How does an antibody grip a surface where prolines and alanines offer no side-chain hydrogen bonds, and flexible charged residues lie all around? That is the problem at this site of helices and loops on an alpha-D-phosphohexomutase C-terminal domain-containing protein from Verrucomicrobiales.

The target sequence is: MREFPQELVNLKVAAKPPLATLPGLQKLMKEADAAFGDAGRQLIRYSGTENKIRILVEHRDADTVDEWIGKFTEAVKEDIGVAV

The starting antibody Fv is: VH: EVQLQESGPSLVKPSQTLSLTCSVTGDSVTNEIWSWIRKFPGNKLEYMGYISLDGSTGYHPSLKSRISITRDTSKNQYYLQLNSVTTEDTATYYCASFNNYVWGAGTTVTVSS VL: DIVLTQSPATLSVTPGDSVSLSCRASQSVDGALHWYQQKSHESPRLLIKYSSQLASGIPSRFSGSGSGTDFTLSINSVETEDFGMYFCQQVEKLPFTFGGGTKLEIK

Predicted complex (target, then binder):
């Protein structure tokens, strides 16, 4: 695992509705899985104890990690909002 | 602009299956989460369930054994099936977009012998 | 099921009054609470999503607040088009239950 860049972000969110009900995020997760193939992965989960969403992106290309962290962050903001 | 229109029978006999269609215009049925909601006599609203972008569904636990929500991408429609209806299923049925918050006009279904 | 209790059941007011509508949840729904308006013979219209986020096209006289179990919809200076039914809905956990509604009517 030491050869792939990764980034984990935690965003404070207004609520934790089921992820299946978040259309922008669902679309991007599917697009990321298709684009990454074997070169990377995404993992998105709510915190069990806090009003936060955890976004992990791992990819062999660090610029791709930064790009997709930005995309997922914007989708969360549009689907449910983030606390500033 | 997204518009939704419910269609189906206005009268269904007890023990039969209630089948409703929601016709979607202004967006693809694969681009959103789509809901069925009903309003009982006396103005009580009940969320019945949804179908998500990938076709997965989430249902009201009390309906789970007899509800099915499906879609047809070629017709840009999604559907409600509610099996084994009783008079307590008499309601106005709405289709709605979960995240655009657009509702159809509603269709009233009476379950009566 | 998470029960949402709305109060009062009816508010009778004169245009220009400011009002607050209450929605209380039987258990925490965090901020996953929406407010809808429904006028006679119309479909519901979203006013507030996620407790405090004003929906697109909704006048700024509407505002929402609260988190957890206690939520408030406020209308500053009620206008004649505001009369009708108001419902809260939680979207934290299935079933996504609705409150029983508050009727806002002209005095």
């Amino acid at each position: 695992m030491r050869e792939f860049p990764q980034e984990l972000v935690n965003l404070k969110v207004a609520a934790k509705p089921p992820l299946a009900t978040l259309p922008g995020l669902q679309k991007l997760m599917k697009e990321a899985d298709a684009a990454f193939g074997d070169a990377g992965r995404q993992l998105i989960r709510y915190s069990g104890t806090e009003n936060k969403i955890r976004i992990l992106v791992e990819h062999r290309d660090a610029d791709t990690v930064d790009e997709w962290i930005g995309k997922f962050t914007e989708a969360v903001k549009e689907d449910i909002g983030v606390a500033v | 602009e997204v518009q939704l229109q419910e269609s189906g029978p206005s009268l269904v006999k007890p023990s039969q299956t209630l089948s409703l269609t929601c016709s979607v215009t202004g967006d693809s049925v694969t681009n959103e989460i789509w809901s069925w909601i009903r309003k009982f006599p006396g103005n009580k609203l009940e969320y019945m369930g949804y179908i998500s972008l990938d076709g997965s569904t989430g249902y009201h636990p009390s309906l789970k054994s007899r509800i099915s929500i499906t879609r047809d991408t070629s017709k840009n429609q999604y559907y409600l099936q509610l099996n084994s209806v009783t008079t307590e299923d008499t309601a106005t049925y709405y289709c709605a977009s979960f995240n655009n918050y657009v509702w159809g006009a509603g269709t009233t279904v009476t379950v009566s012998s | 099921d998470i029960v949402l209790t709305q109060s009062p059941a009816t508010l009778s007011v004169t245009p220009g009054d400011s009002v607050s509508l209450s929605c209380r949840a039987s258990q925490s729904v965090d901020g996953a609470l929406h407010w809808y308006q429904q006028k006679s013979h119309e479909s519901p219209r979203l006013l507030i999503k996620y407790s405090s986020q004003l929906a697109s096209g909704i006048p700024s006289r509407f505002s929402g607040s609260g988190s957890g179990t206690d939520f408030t919809l406020s209308i500053n200076s009620v206008e004649t088009e505001d009369f009708g039914m108001y419902f809260c809905q939680q979207v934290e956990k299935l079933p996504f239950t609705f409150g029983g509604g508050t009727k806002l009517e002209i005095k």

All structures and binding effects here are predicted from modelled interfaces, not measured. Binder residues are marked VH or VL and numbered sequentially along each chain. Each round tests a replacement against the reference, the best design so far.

Is VH L53H something I'd regret ordering, binding-wise? Probably; predicted binding gets far worse. In the reference, this CDR-H2 leucine rests against target P23 and K27. Histidine is more polar and may suit the proline ring and lysine's hydrocarbon stem less well, though the variant cannot be placed reliably.

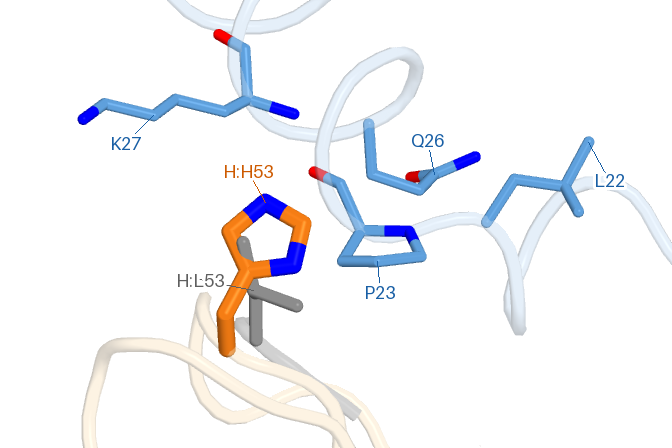
VH L53H is shown with the old side chain in gray, the new in orange, and target L22, P23, Q26 and K27 in blue. These views use one predicted model apiece and draw its polar contacts as dashes; the discussion ignores those that don't recur across predictions.

Does VH Y50R bring about stronger binding than that of the reference? No, predicted binding weakens sharply. The CDR-H2 tyrosine covers target A20 and T21, neither of which can balance a positive charge. That may explain the loss, but where the arginine sits is uncertain.

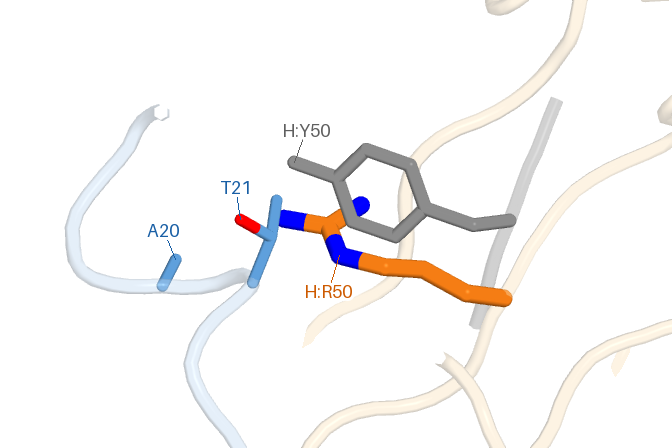
VH Y50R is shown beside target A20 and T21.

Is the VH S52D variant better, worse, or the same as the reference for binding the target? Far worse, by prediction. This CDR-H2 serine hydrogen-bonds to the backbone of target A20. No dependable arrangement emerges for aspartate, whose added size and charge may be unwelcome so near the backbone.

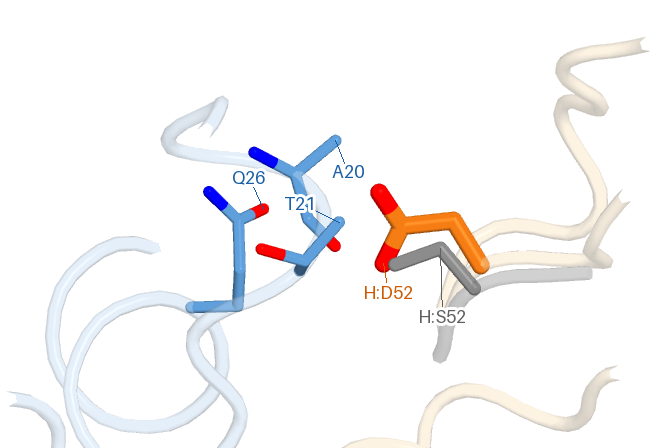
VH S52D is laid onto the earlier design's pose, with target A20, T21 and Q26.

Could you tell me whether the VH Y50K variant loses or gains affinity? It is predicted to lose a great deal. Its contacts are unresolved, but like arginine, lysine trades the ring over target A20 and T21 for a flexible cation. Both results suggest that this patch prefers a broad, neutral partner.

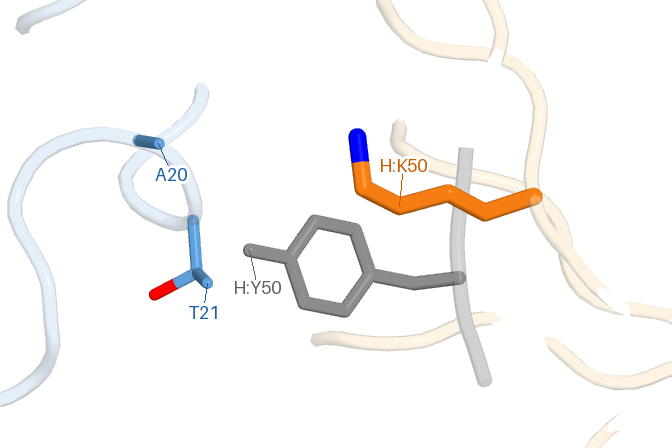
VH Y50K appears next to target A20 and T21.

With VL G31F, is binding to the target tightened or loosened? Loosened, by the look of the prediction. This CDR-L1 glycine only grazes target A14 and A15. A phenyl ring may crowd them or strain the loop, though the model is too unsure of the complex to say.

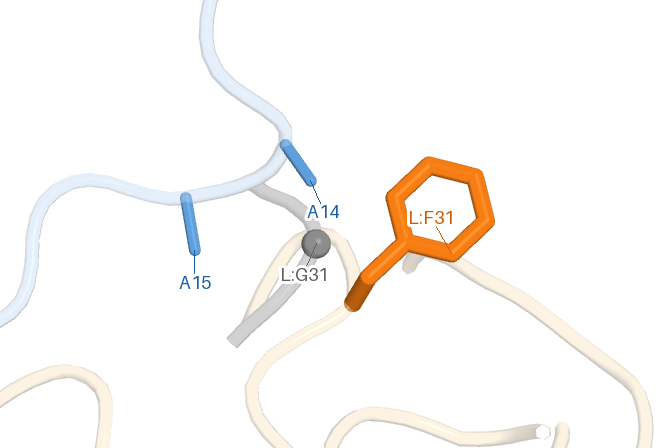
VL G31F is drawn with target A14 and A15.

May I ask whether VL F96L is bad news for binding? Yes, the prediction is very bad news. The CDR-L3 phenylalanine lies against target P18 and T21, and the variant finds no convincing fit. Since leucine is also hydrophobic, the ring's size or flat shape probably matters.

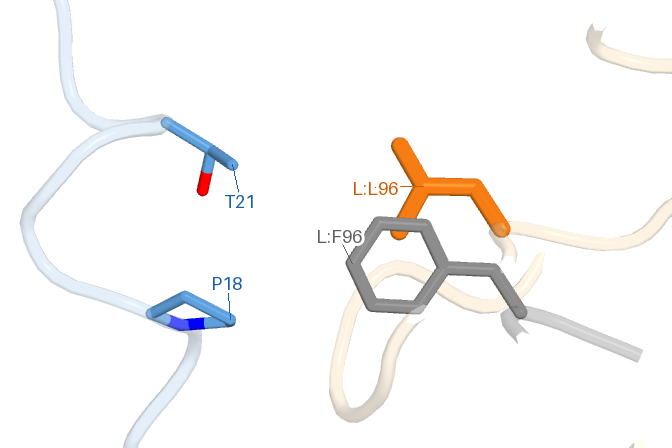
VL F96L is shown near target P18 and T21.

Would I regret ordering VL F96N? Probably; computed binding gets far worse. Asparagine puts a short polar amide in place of the ring that meets target P18 and T21. Lost nonpolar contact is a likely cause, although this variant also lacks a trustworthy placement. The starting design remains the reference.

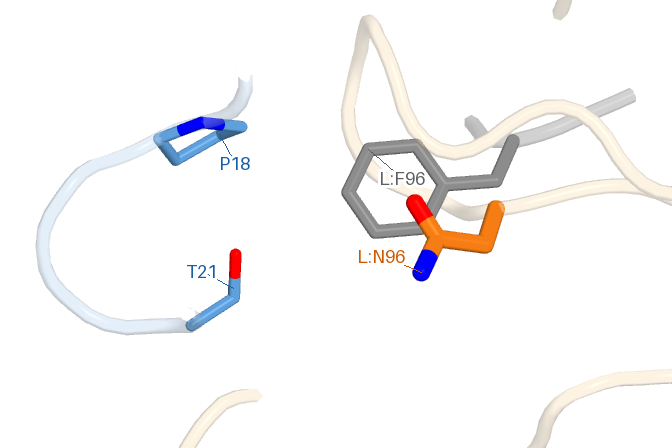
VL F96N appears with target P18 and T21.

Does VH E32Q bring about stronger binding than the reference has? Yes, stronger binding is predicted, and the replacement is carried forward. The CDR-H1 glutamate just brushes target P23, and glutamine makes no lasting contact.

Around it, VH T30 gains a backbone hydrogen bond to target K30, VH S52 settles against target A20, and VH L53 shifts from target P23 to Q26. VH N99 loses its hydrogen bond to the target T21 backbone, and VL D30 leaves target N51. Removing the charge may help indirectly, by letting the interface reseat.

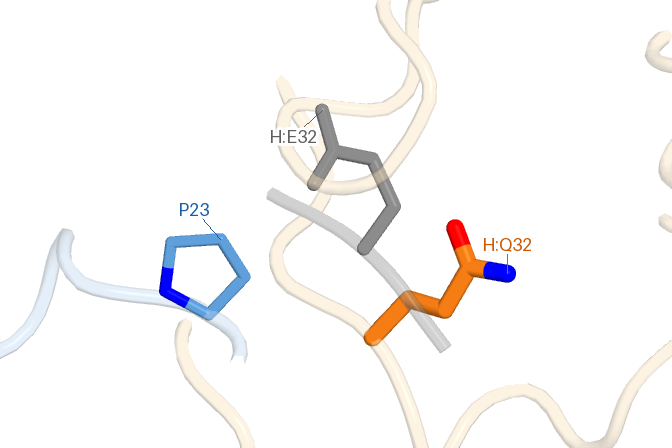
VH E32Q is shown beside target P23.

Is the VH F98I variant better, worse, or the same as this new reference? Better, as modelled, so it is kept alongside VH E32Q. Both side chains at this CDR-H3 position touch target T21, and VH I33 now also reaches target Q26. The smaller, branched isoleucine may preserve the contact while letting its neighbors approach.

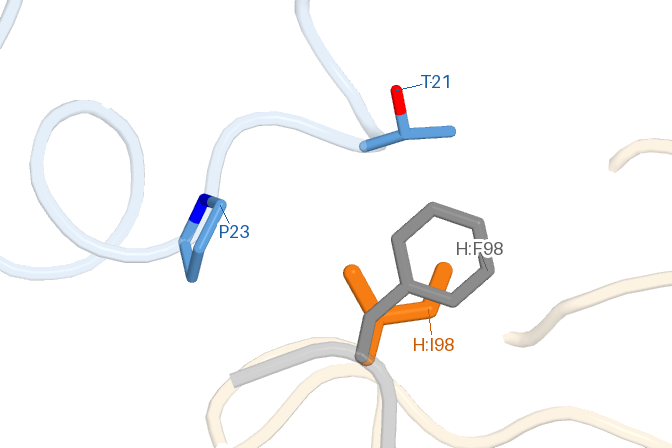
VH F98I is drawn with target T21 and P23.

Does the VL F96T variant lose or gain affinity relative to the reference? It loses predicted affinity and is set aside. Threonine gives up the ring's hold on target P18 and T21. VH Y50 also comes away from target A20 and T21, and VH S52 loses its hydrogen bond to the target A20 backbone.

In exchange, VH Q32 meets target P23, VL L94 meets target P18, and VL Y50 hydrogen-bonds to the target D79 backbone. These gains apparently cannot offset the losses.

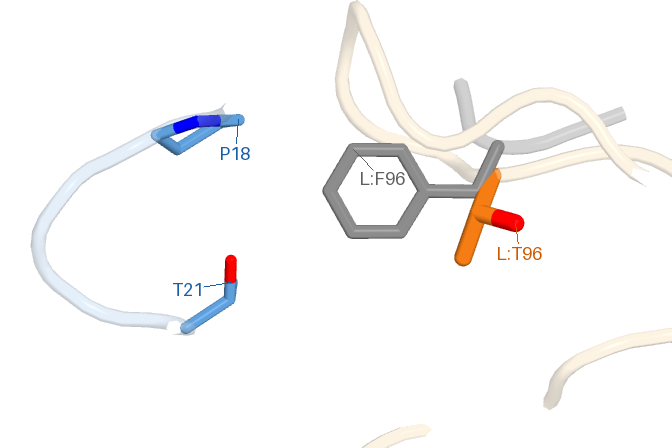
VL F96T is shown next to target P18 and T21.

With VH L53N, is binding tightened or loosened? Greatly loosened, according to the prediction. The reference's leucine now leans on target Q26, K27 and K30, which asparagine only skims. Together with the histidine result, this suggests that these polar helix residues are best engaged through their hydrocarbon stems.

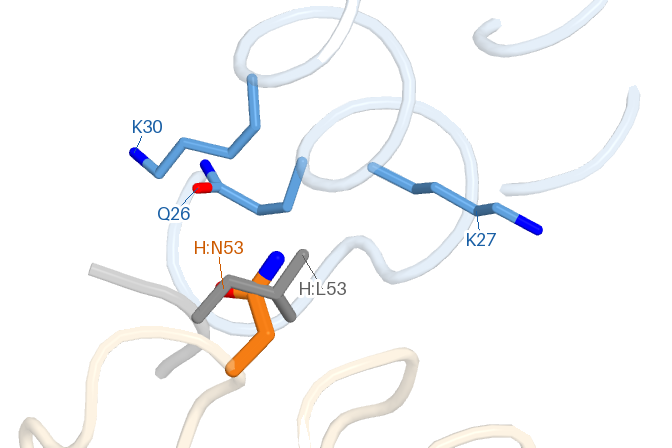
VH L53N appears with target Q26, K27 and K30.

Is VL Y50H bad news for binding? No, it is neither good nor bad: predicted binding is about the same, and tyrosine stays. In CDR-L2, tyrosine lies against target P17, D79 and I80. Histidine keeps contact with target D79 and hydrogen-bonds to the backbone of target E78 and D79, so polar gains seem to balance the lost packing.

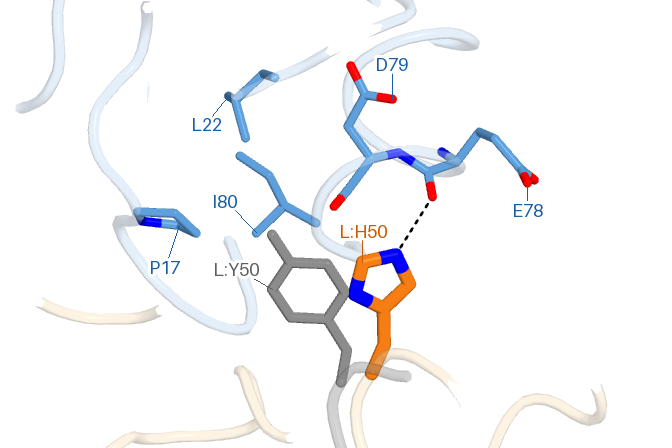
VL Y50H is shown among target P17, L22, E78, D79 and I80.

Is VH G58N something I'd regret ordering? No, it improves predicted binding and joins the reference. Neither residue at this CDR-H2 position contacts the target consistently. Elsewhere, VH Q32 picks up target P23, VL L94 picks up target P18, and VL Y50 hydrogen-bonds to the target D79 backbone. VH I33 releases target Q26, while target A20 loses its contact with VH Y50 and its hydrogen bond with VH S52.

Much the same shift accompanies the unfavorable VL F96T, so these contacts alone do not explain the gain. It may matter that both VH Y50 and VL F96 stay on target T21 here.

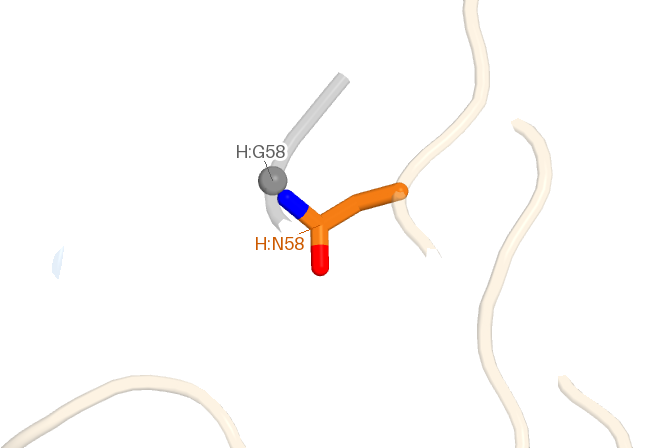
VH G58N is shown with no target residue close enough to be drawn.

Does VL G31W bring about stronger binding than that of the reference? No, modelled binding weakens. Tryptophan makes real contact with target A14, whereas glycine hardly reaches target A14 and A15. As with phenylalanine, the bulk or the loss of glycine's backbone freedom may cost more than any contact repays.

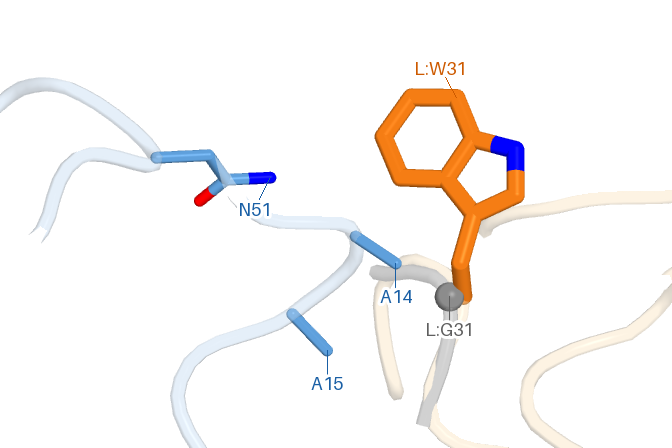
VL G31W is drawn with target A14, A15 and N51.

Is the VH S52F variant better, worse, or the same for binding? Far worse, the prediction says. Serine has no stable target contact in this reference, so a lost hydrogen bond is not the explanation. Phenylalanine scarcely meets target A20 and T21. Although VH L53 regains target Q26, VH Y50 loses target T21 and VL L94 loses target P18, suggesting that the ring displaces its neighbors.

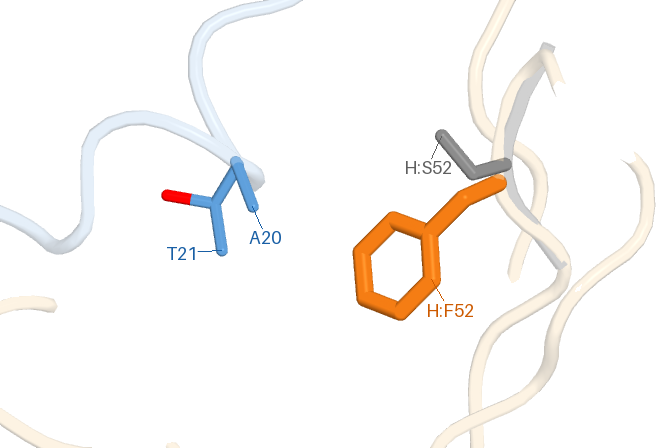
VH S52F is shown beside target A20 and T21.

Which design comes out best overall? The one carrying VH E32Q/F98I/G58N, with VL unchanged. It is predicted to bind far better than the start, and its interface is modelled with confidence.

Its sequence is: VH: EVQLQESGPSLVKPSQTLSLTCSVTGDSVTNQIWSWIRKFPGNKLEYMGYISLDGSTNYHPSLKSRISITRDTSKNQYYLQLNSVTTEDTATYYCASINNYVWGAGTTVTVSS VL: DIVLTQSPATLSVTPGDSVSLSCRASQSVDGALHWYQQKSHESPRLLIKYSSQLASGIPSRFSGSGSGTDFTLSINSVETEDFGMYFCQQVEKLPFTFGGGTKLEIK

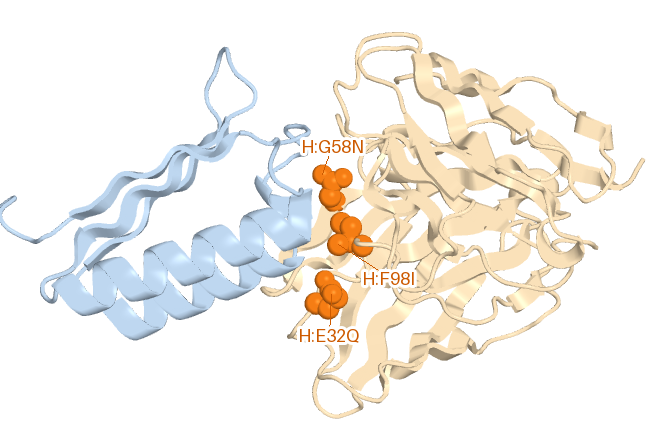
The whole final complex is shown with the target in pale blue, the binder in pale orange, and the side chains that differ from the start as orange spheres.

What does this target want from a binder? The predictions favor a largely nonpolar grip around target P18, T21 and P23. The rings of VH Y50 and VL F96 meet T21, aliphatic VH I33 and I98 span T21 and P23, and VL L94 covers P18 and T21. The neutral amides VH Q32 and N99 border P23.

On one flank, hydrophobic VH L53 rests on target K27. On the other, VL Y50 covers target A14, A15, P17 and I80 and hydrogen-bonds to the D79 backbone, while VL Q53 bonds to the target I80 backbone. Histidine does about as well at VL 50 in the design where it is tried.

The predictions also favor small residues at VH 52 and VL 31, and asparagine over glycine at VH 58, away from direct contact. They disfavor positive charge at VH 50, aspartate or a bulky ring at VH 52, polar replacements at VH 53, large aromatics at VL 31, and giving up the ring at VL 96.